The binder covers a largely nonpolar surface of its target, a group II intron maturase-specific domain-containing protein from Bacillales, where strands meet helices and loops carrying charged side chains. All structures and outcomes here are computed, so every effect on binding is a prediction rather than a measurement.

Target sequence: MESITNFIEKKLKLKVNKEKSAIDRPWKRKFLGFSFTSHKENPKIRIAKGSIKRFKQRIRELTSRRKSMNMEDRIRKLNRYLVGWLGYYQLTETPSIFKKLDGWIRRRLRMIRWKEWKKVKTKFKNLVKHGIKKGKAWEWANTRKSYWRTASSPILHRALGDQYWSDQGLKSLANRYQTKRWT

Starting binder: SELEALIEMYKQQIKQTLYQMYYLSKEMESADTRAEYARLERRFKRLFRLQQQTVRALKRARQ

This is the structural model for those sequences.
């Protein structure tokens, strides 16, 4: 009887202590940039949400439209960061994020290119140079959509596609992850 | 190469330690007593220190 009562009291005290310490769960910060998926039977190592947030913040700094930086220097600095970041985060077991981040980075770079062209005539000429038919090139050169929205348009994807950025020297997280796993 | 093998060893150790820490944190969440929680927490802290050392070793090896 006494041992059952003591057991119940200890469980109640521990539950109360758990609730108080739940606000201060220090072990969640100790997975060193990773977290786990919520699968009960097969949890996988995932890049932590905070790590993605810091990555995006750093990319925003390197792709800021306010910075006076030519595209070649920007891509060189991006590549240095991407390679270093992937060197650690390639440990993830959920690599689909890499294609998503690659697409987001390319969208930011398209936004910068669109701003660099400034004038409608310059935008038109560059769109035609990149293989866009004159009618569509003129339509989009005159767009009133934001830089960010225009950067995701089919026209900008076609003009400044994945191969264009690869030719400019931009490294891909997804491609490098796949290569590293084979070598 | 010996360097590539060492780097891969560190990567696997980091993954293994992450899983150990994950399941240990689940045990801590369901601990029934303060003594059990404290014992689990000491084990977790030891794994965390090992993890930090392994991550630093990986970074040095990749430089």
């Amino acid at each position: 009887m006494e041992s059952i009562t003591n057991f119940i009291e200890k469980k109640l005290k521990l539950k109360v202590n758990k609730e108080k310490s739940a606000i201060d769960r220090p072990w969640k910060r100790k997975f060193l940039g990773f977290s786990f998926t919520s699968h009960k039977e097969n949890p996988k190592i995932r890049i932590a949400k905070g790590s993605i947030k810091r990555f995006k913040q750093r990319i925003r700094e390197l792709t800021s439209r306010r910075k006076s930086m030519n595209m070649e220097d920007r891509i060189r600095k991006l590549n240095r960061y991407l390679v270093g970041w992937l060197g650690y985060y390639q440990l993830t077991e959920t690599p689909s994020i890499f294609k998503k981040l690659d697409g987001w980075i390319r969208r930011r770079l398209r936004m910068i290119r669109w701003k660099e062209w400034k004038k409608v005539k310059t935008k038109f000429k560059n769109l035609v140079k990149h293989g866009i038919k004159k009618g569509k090139a003129w339509e989009w050169a005159n767009t009133r959509k934001s830089y960010w929205r225009t950067a995701s348009s089919p026209i900008l994807h076609r003009a400044l596609g994945d191969q264009y950025w690869s030719d400019q020297g931009l490294k891909s997280l997804a491609n490098r992850y796949q290569t590293k796993r084979w070598t | 190469s010996e360097l590539e093998a060492l780097i891969e060893m560190y990567k696997q150790q980091i993954k293994q330690t992450l899983y150990q820490m994950y399941y240990l944190s689940k045990e801590m969440e369901s601990a029934d007593t303060r003594a059990e929680y404290a014992r689990l927490e000491r084990r977790f802290k030891r794994l965390f220190r090992l993890q930090q050392q392994t991550v630093r070793a990986l970074k040095r090896a990749r430089q």

The binder is a 63-residue miniprotein with two helices. Helix 1 lies across target F31, F34, F36, I45 and L91, while helix 2 runs past target K30, L32 and Y88. Each trial edits the working design, the best one so far, and is compared with it.

## Trial 1: Y19R, M28L, S30Q

Y19R, M28L and S30Q, all in helix 1, are strongly disfavored by the calculation. Binder Y19 rests against target F36, I45 and E93 and hydrogen-bonds to E93 and the P43 backbone. Arginine keeps the backbone bond and forms a salt bridge with E93, but loses the ring's packing, a plausible cause of the decline. Binder L28 meets target W27 as methionine did, and Q30 only grazes the target.

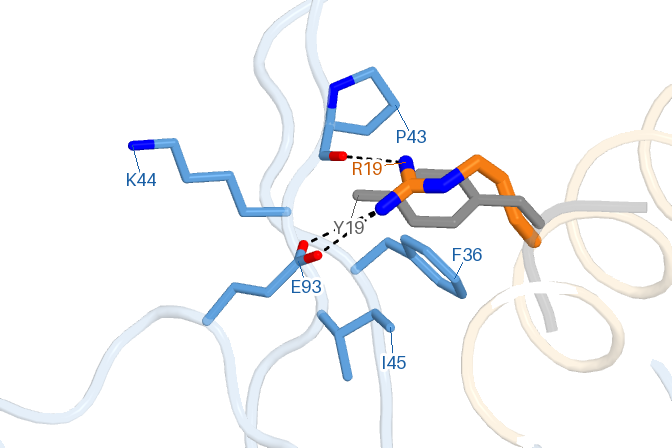
Y19R near target F36, P43, I45 and E93, with the old side chain gray, the new one orange and target residues blue. Only one of the repeated predictions is pictured each time, with dashes for its possible hydrogen bonds; only those that persist from model to model count as bonds in the text.

## Trial 2: K59F, R62Q

K59F and R62Q, near the end of helix 2, outperform the starting design in silico. Binder K59 has no lasting contact, whereas phenylalanine settles against target F7, K11, L12 and Y88 as the binder moves somewhat. Binder Q62 hydrogen-bonds to the backbone of target G87, which arginine only leaned against. Either the added nonpolar contact or the new bond could help, and both edits are carried forward.

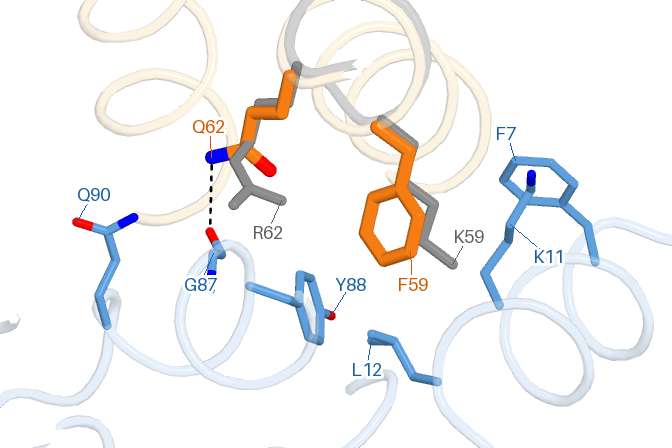
R62Q and K59F near target F7, K11, G87 and Y88, with the old binder laid onto the new pose.

## Trial 3: K11L

The calculation favors K11L in helix 1. Binder residue 11 gives up a hydrogen bond to target Q90 but stays against Q90 and L91, where an uncharged, nonpolar side chain probably fits better. Elsewhere, target R25 loses both an unfavorable approach by binder K26 and a salt bridge with binder E29. L11 joins the working design.

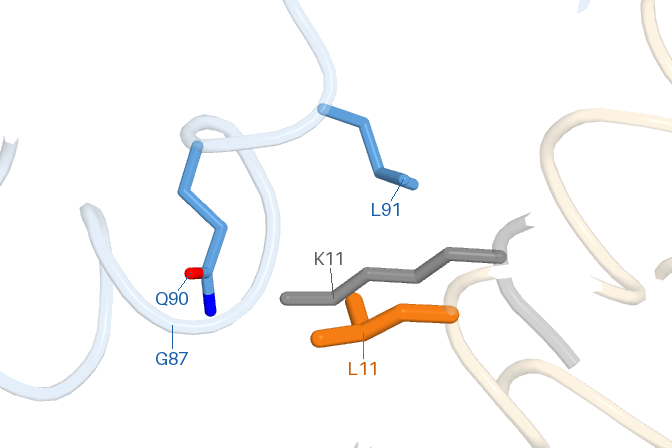
K11L beside target G87, Q90 and L91.

## Trial 4: Y23R

Y23R makes essentially no difference in silico and is not kept. This helix 1 tyrosine only brushes target P43, and arginine finds no regular partner, consistent with a position outside the main interface.

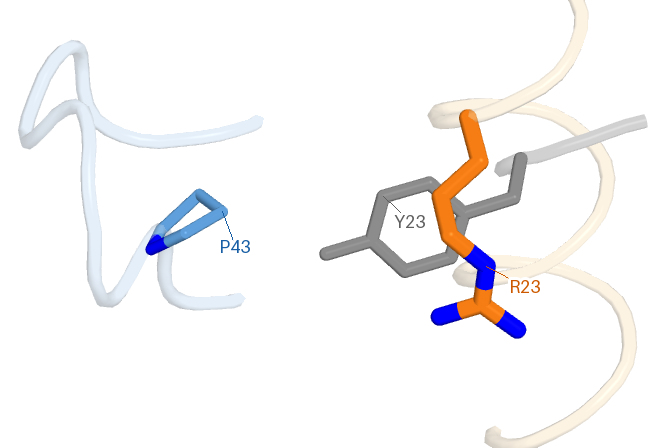
Y23R near target P43.

## Trial 5: E29Q, F44L

Together, E29Q and F44L underperform by a wide margin in silico. Binder residue 29 has no persistent target contact in either form. In helix 2, F44 lies against target W27, whereas leucine meets L32 with the binder docked differently. The ring may help set the binder's orientation, though the edits are not separated here.

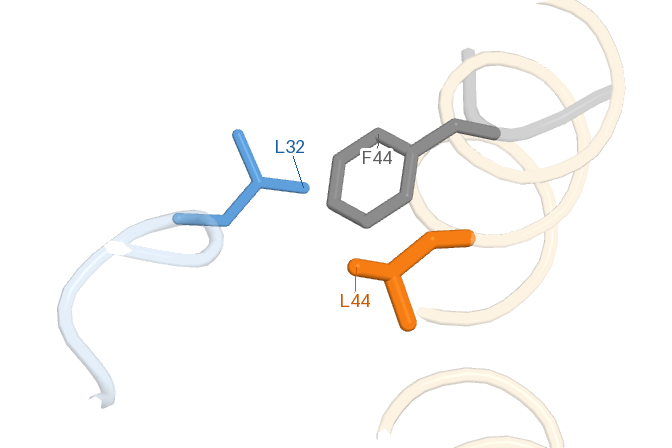
F44L near target L32, with the old binder laid onto the new pose.

## Trial 6: F48W

The calculation is indifferent to F48W, so the working design is unchanged. Binder F48, in helix 2, contacts target K30 and L32, and tryptophan retains only L32. A larger ring appears to be tolerated without adding anything.

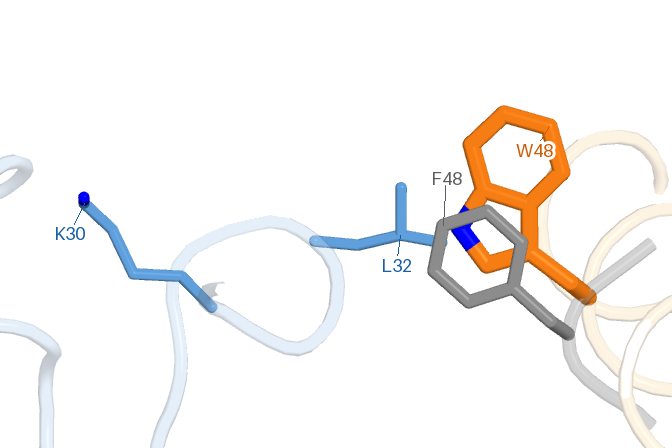
F48W beside target K30 and L32.

## Trial 7: T17L, F48Q, V55A

T17L, F48Q and V55A are favored by the calculation. Binder Q48 trades packing against target K30 and L32 for a hydrogen bond to the K30 backbone. The smaller A55 keeps target Y88 and adds I4, while residue 17 remains off the interface.

Binder Q51 also gains hydrogen bonds to target Y88 and the F31 backbone, and binder F44 exchanges target W27 for F31. Helix 1 loses its contacts from K15 to target I45 and from M28 to target W27. Less bulk may let helix 2 seat more closely, but no single edit can be credited. All three are carried forward.

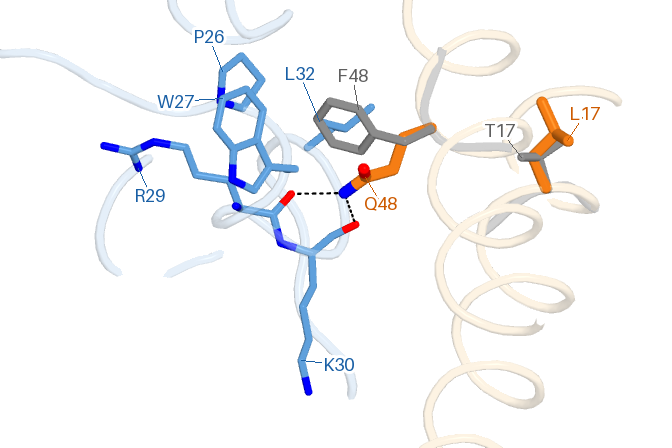
F48Q and T17L with target W27, K30 and L32, the old binder laid onto the new pose.

## Trial 8: L11N, Y19I

With L11N and Y19I, the design underperforms severely in silico. Binder N11 keeps target L91 but loses Q90. I19 scarcely reaches target F36 and has no side-chain group to replace the tyrosine's bonds to P43 and E93. Binder K15 also loses its salt bridge to target E93. The greater contact loss at position 19 makes it the likelier cause, though both edits may contribute.

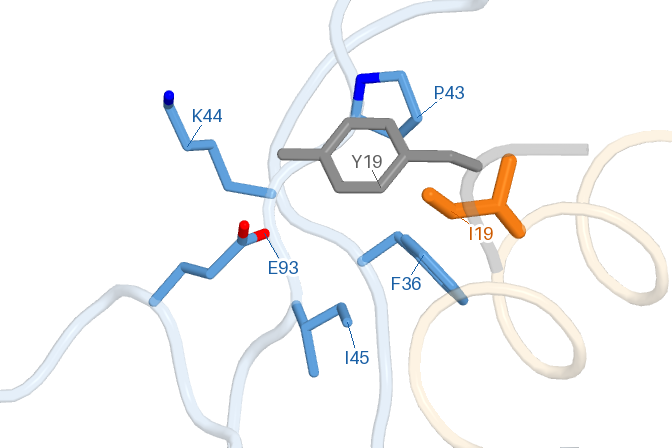
Y19I near target F36, P43, I45 and E93.

## Trial 9: I14Y

I14Y, in helix 1, is heavily disfavored by the calculation. Binder I14 touches target L91, and tyrosine extends further to F34 and Y88, hydrogen-bonding to the latter. However, the binder is displaced, its Q51 loses the bonds to target F31 and Y88, and its A55 leaves Y88. The large ring seems to make its contacts at the expense of helix 2.

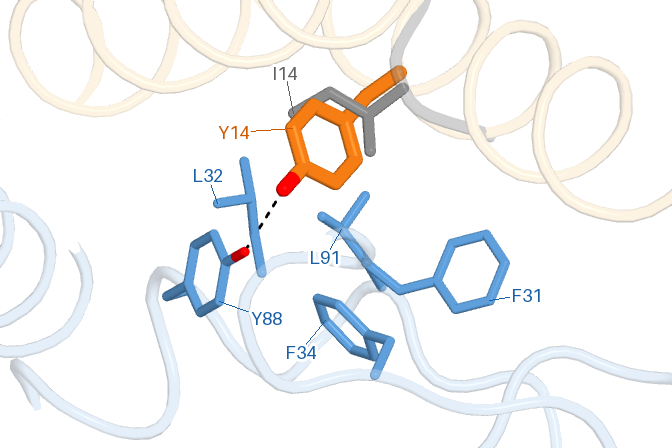
I14Y among target F31, F34, Y88 and L91.

## Trial 10: Q52L

Q52L performs on a par with the working design in silico and is set aside. Binder Q52 hydrogen-bonds to the backbone of target E2, while leucine only skims L32. That bond, close to the start of the target chain, appears dispensable.

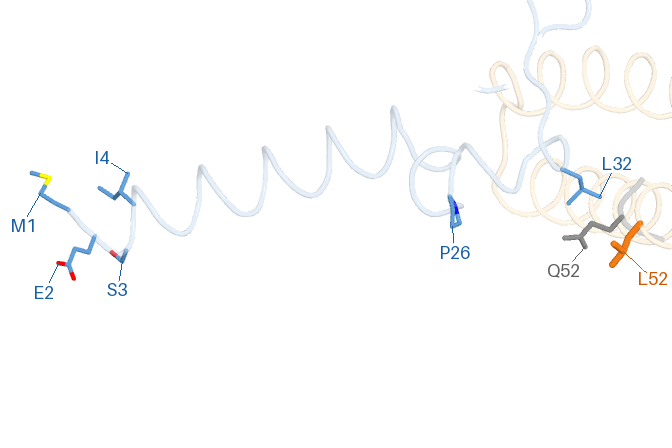
Q52L near target E2, I4 and L32.

## Trial 11: F44I

The single edit F44I underperforms in silico. Binder F44 now lies against target K30 and F31, but isoleucine contacts L32 instead, in a different binding orientation. Leucine behaved similarly in trial 5, which suggests that a branched aliphatic side chain cannot stand in for the flat ring.

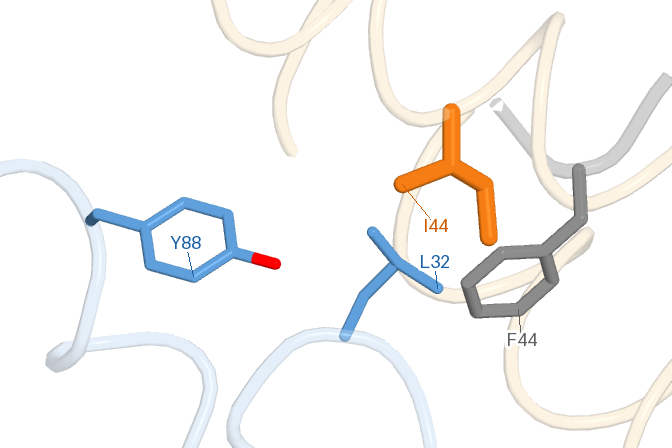
F44I near target L32 and Y88, with the old binder laid onto the new pose.

## Trial 12: K45L, Q48D, Q52I

K45L, Q48D and Q52I, all in helix 2, are disfavored by the calculation. The shorter D48 loses the bond to the target K30 backbone, I52 swaps the target E2 bond for contact with L32, and residue 45 stays clear of the target. The binder slides, and its Q51 loses both hydrogen bonds. Since the E2 bond was expendable in trial 10, the losses at binder 48 and 51 are the more plausible explanation.

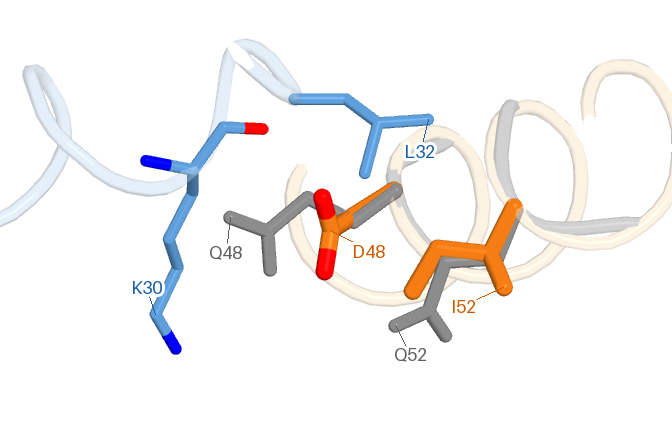
Q52I and Q48D near target K30 and L32, with the old binder laid onto the new pose.

## Trial 13: M21Q, E29K, Q52E

The combination of M21Q, E29K and Q52E underperforms markedly in silico. Binder Q21 still meets target F31, but presents a polar amide to the ring in place of methionine. Residue 29 remains unengaged, and E52 loses the bond to target E2. The binder again moves and forfeits its Q51 hydrogen bonds, though the contacts do not show which edit is responsible.

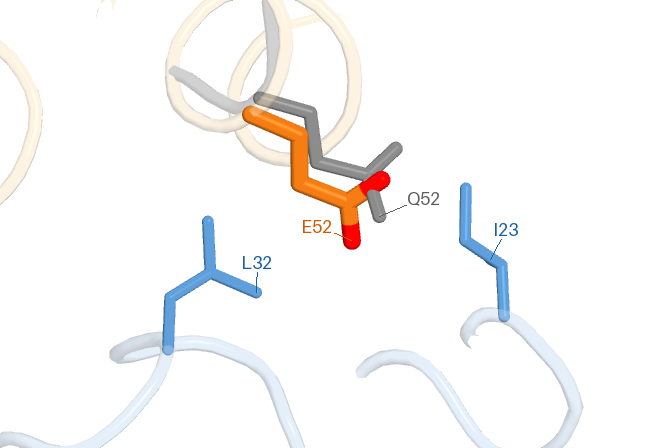
Q52E near target I23 and L32, with the old binder laid onto the new pose.

## Trial 14: F44E, R56G

The calculation strongly disfavors F44E with R56G. Binder E44 forms a salt bridge with target R29 but abandons K30 and F31, and binder Q51 loses its bond to the F31 backbone. Glycine at 56 removes most of the contact with target F7 and may also destabilize helix 2. The new charge pair apparently cannot offset these losses.

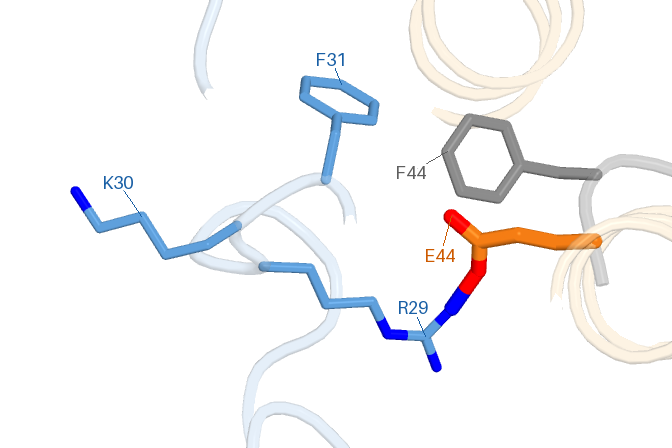
F44E beside target R29, K30 and F31.

## Trial 15: K45F, Q48K, Q51R

K45F, Q48K and Q51R greatly underperform the working design in silico. The binder docks in another way, with its previously unengaged residue 45 against target W182, K48 against target E93, and R51 touching target I45 and forming a salt bridge with E93. The glutamines' bonds to target K30, F31 and Y88 are gone. Long, positive side chains may be poorly suited to the site beside target K30.

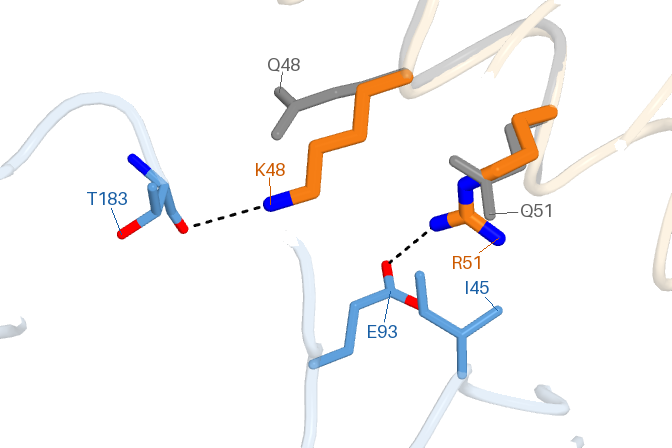
Q51R and Q48K near target I45 and E93, with the old binder laid onto the new pose.

## Trial 16: L18R, S25D, R56W

L18R, S25D and R56W are sharply disfavored by the calculation, which yields no reliable placement of the binder. In the working design, L18 nestles among target F31, F34, F36 and I45, S25 grazes target F31, and R56 rests against target F7. Burying a charge in the nonpolar pocket at position 18 is the likeliest problem, but there are no dependable new contacts to confirm it.

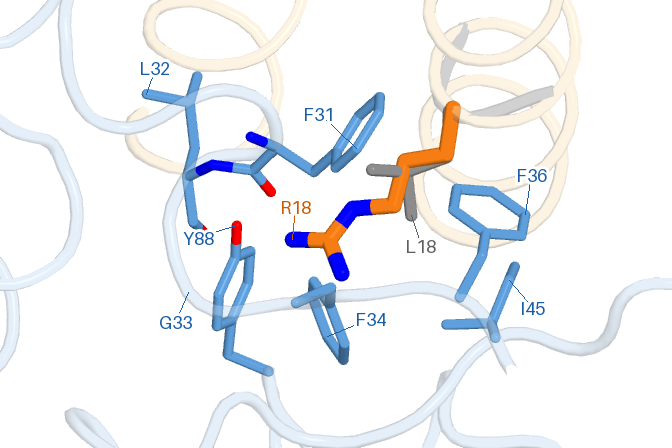
L18R among target F31, F34, F36 and I45, with the variant laid onto the earlier design's pose.

## The final design

The overall best design comes from trial 7 and carries K11L, T17L, F48Q, V55A, K59F and R62Q. It far outperforms the starting binder in silico, and its interface is predicted with confidence.

Final binder: SELEALIEMYLQQIKQLLYQMYYLSKEMESADTRAEYARLERRFKRLQRLQQQTARALFRAQQ

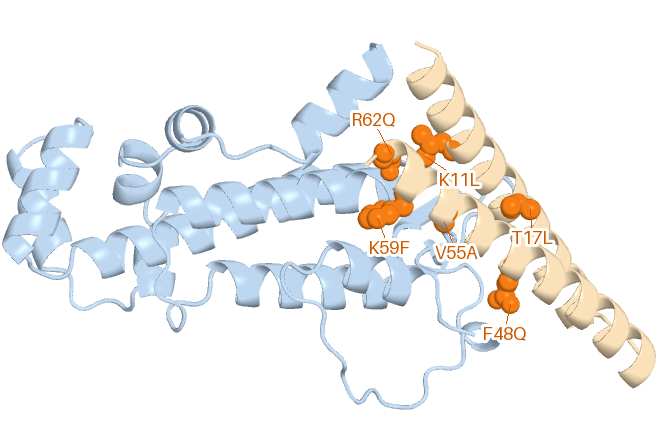
The whole final complex, with the target pale blue, the binder pale orange and side chains that differ from the start as orange spheres.

## What this target wants

On helix 1, the predictions favor nonpolar side chains over the target's hydrophobic patch: L11 and a compact I14 against target L91, L18 in the pocket of target F31, F34, F36 and I45, and M21 and Y22 against target F31. Binder Y19 supplies both ring packing and hydrogen bonds at the patch's edge.

On helix 2, they favor an aromatic F44 against target K30 and F31, neutral glutamines at 48, 51 and 62 that bond to the target backbone, a small A55 beside target Y88, and F59 against target K11. Support for most of these comes from grouped edits or modeled contacts, with only L11, I14 and F44 backed by single edits. Binder positions 23 and 52 each tolerate the lone substitution tried.

The predictions argue against extra bulk at binder 14, loss of the rings at 19 and 44, and charges at 18, 48 or 51. New salt bridges or contacts do not appear to pay when they replace aromatic packing or disrupt the hydrogen bonds of binder Q51.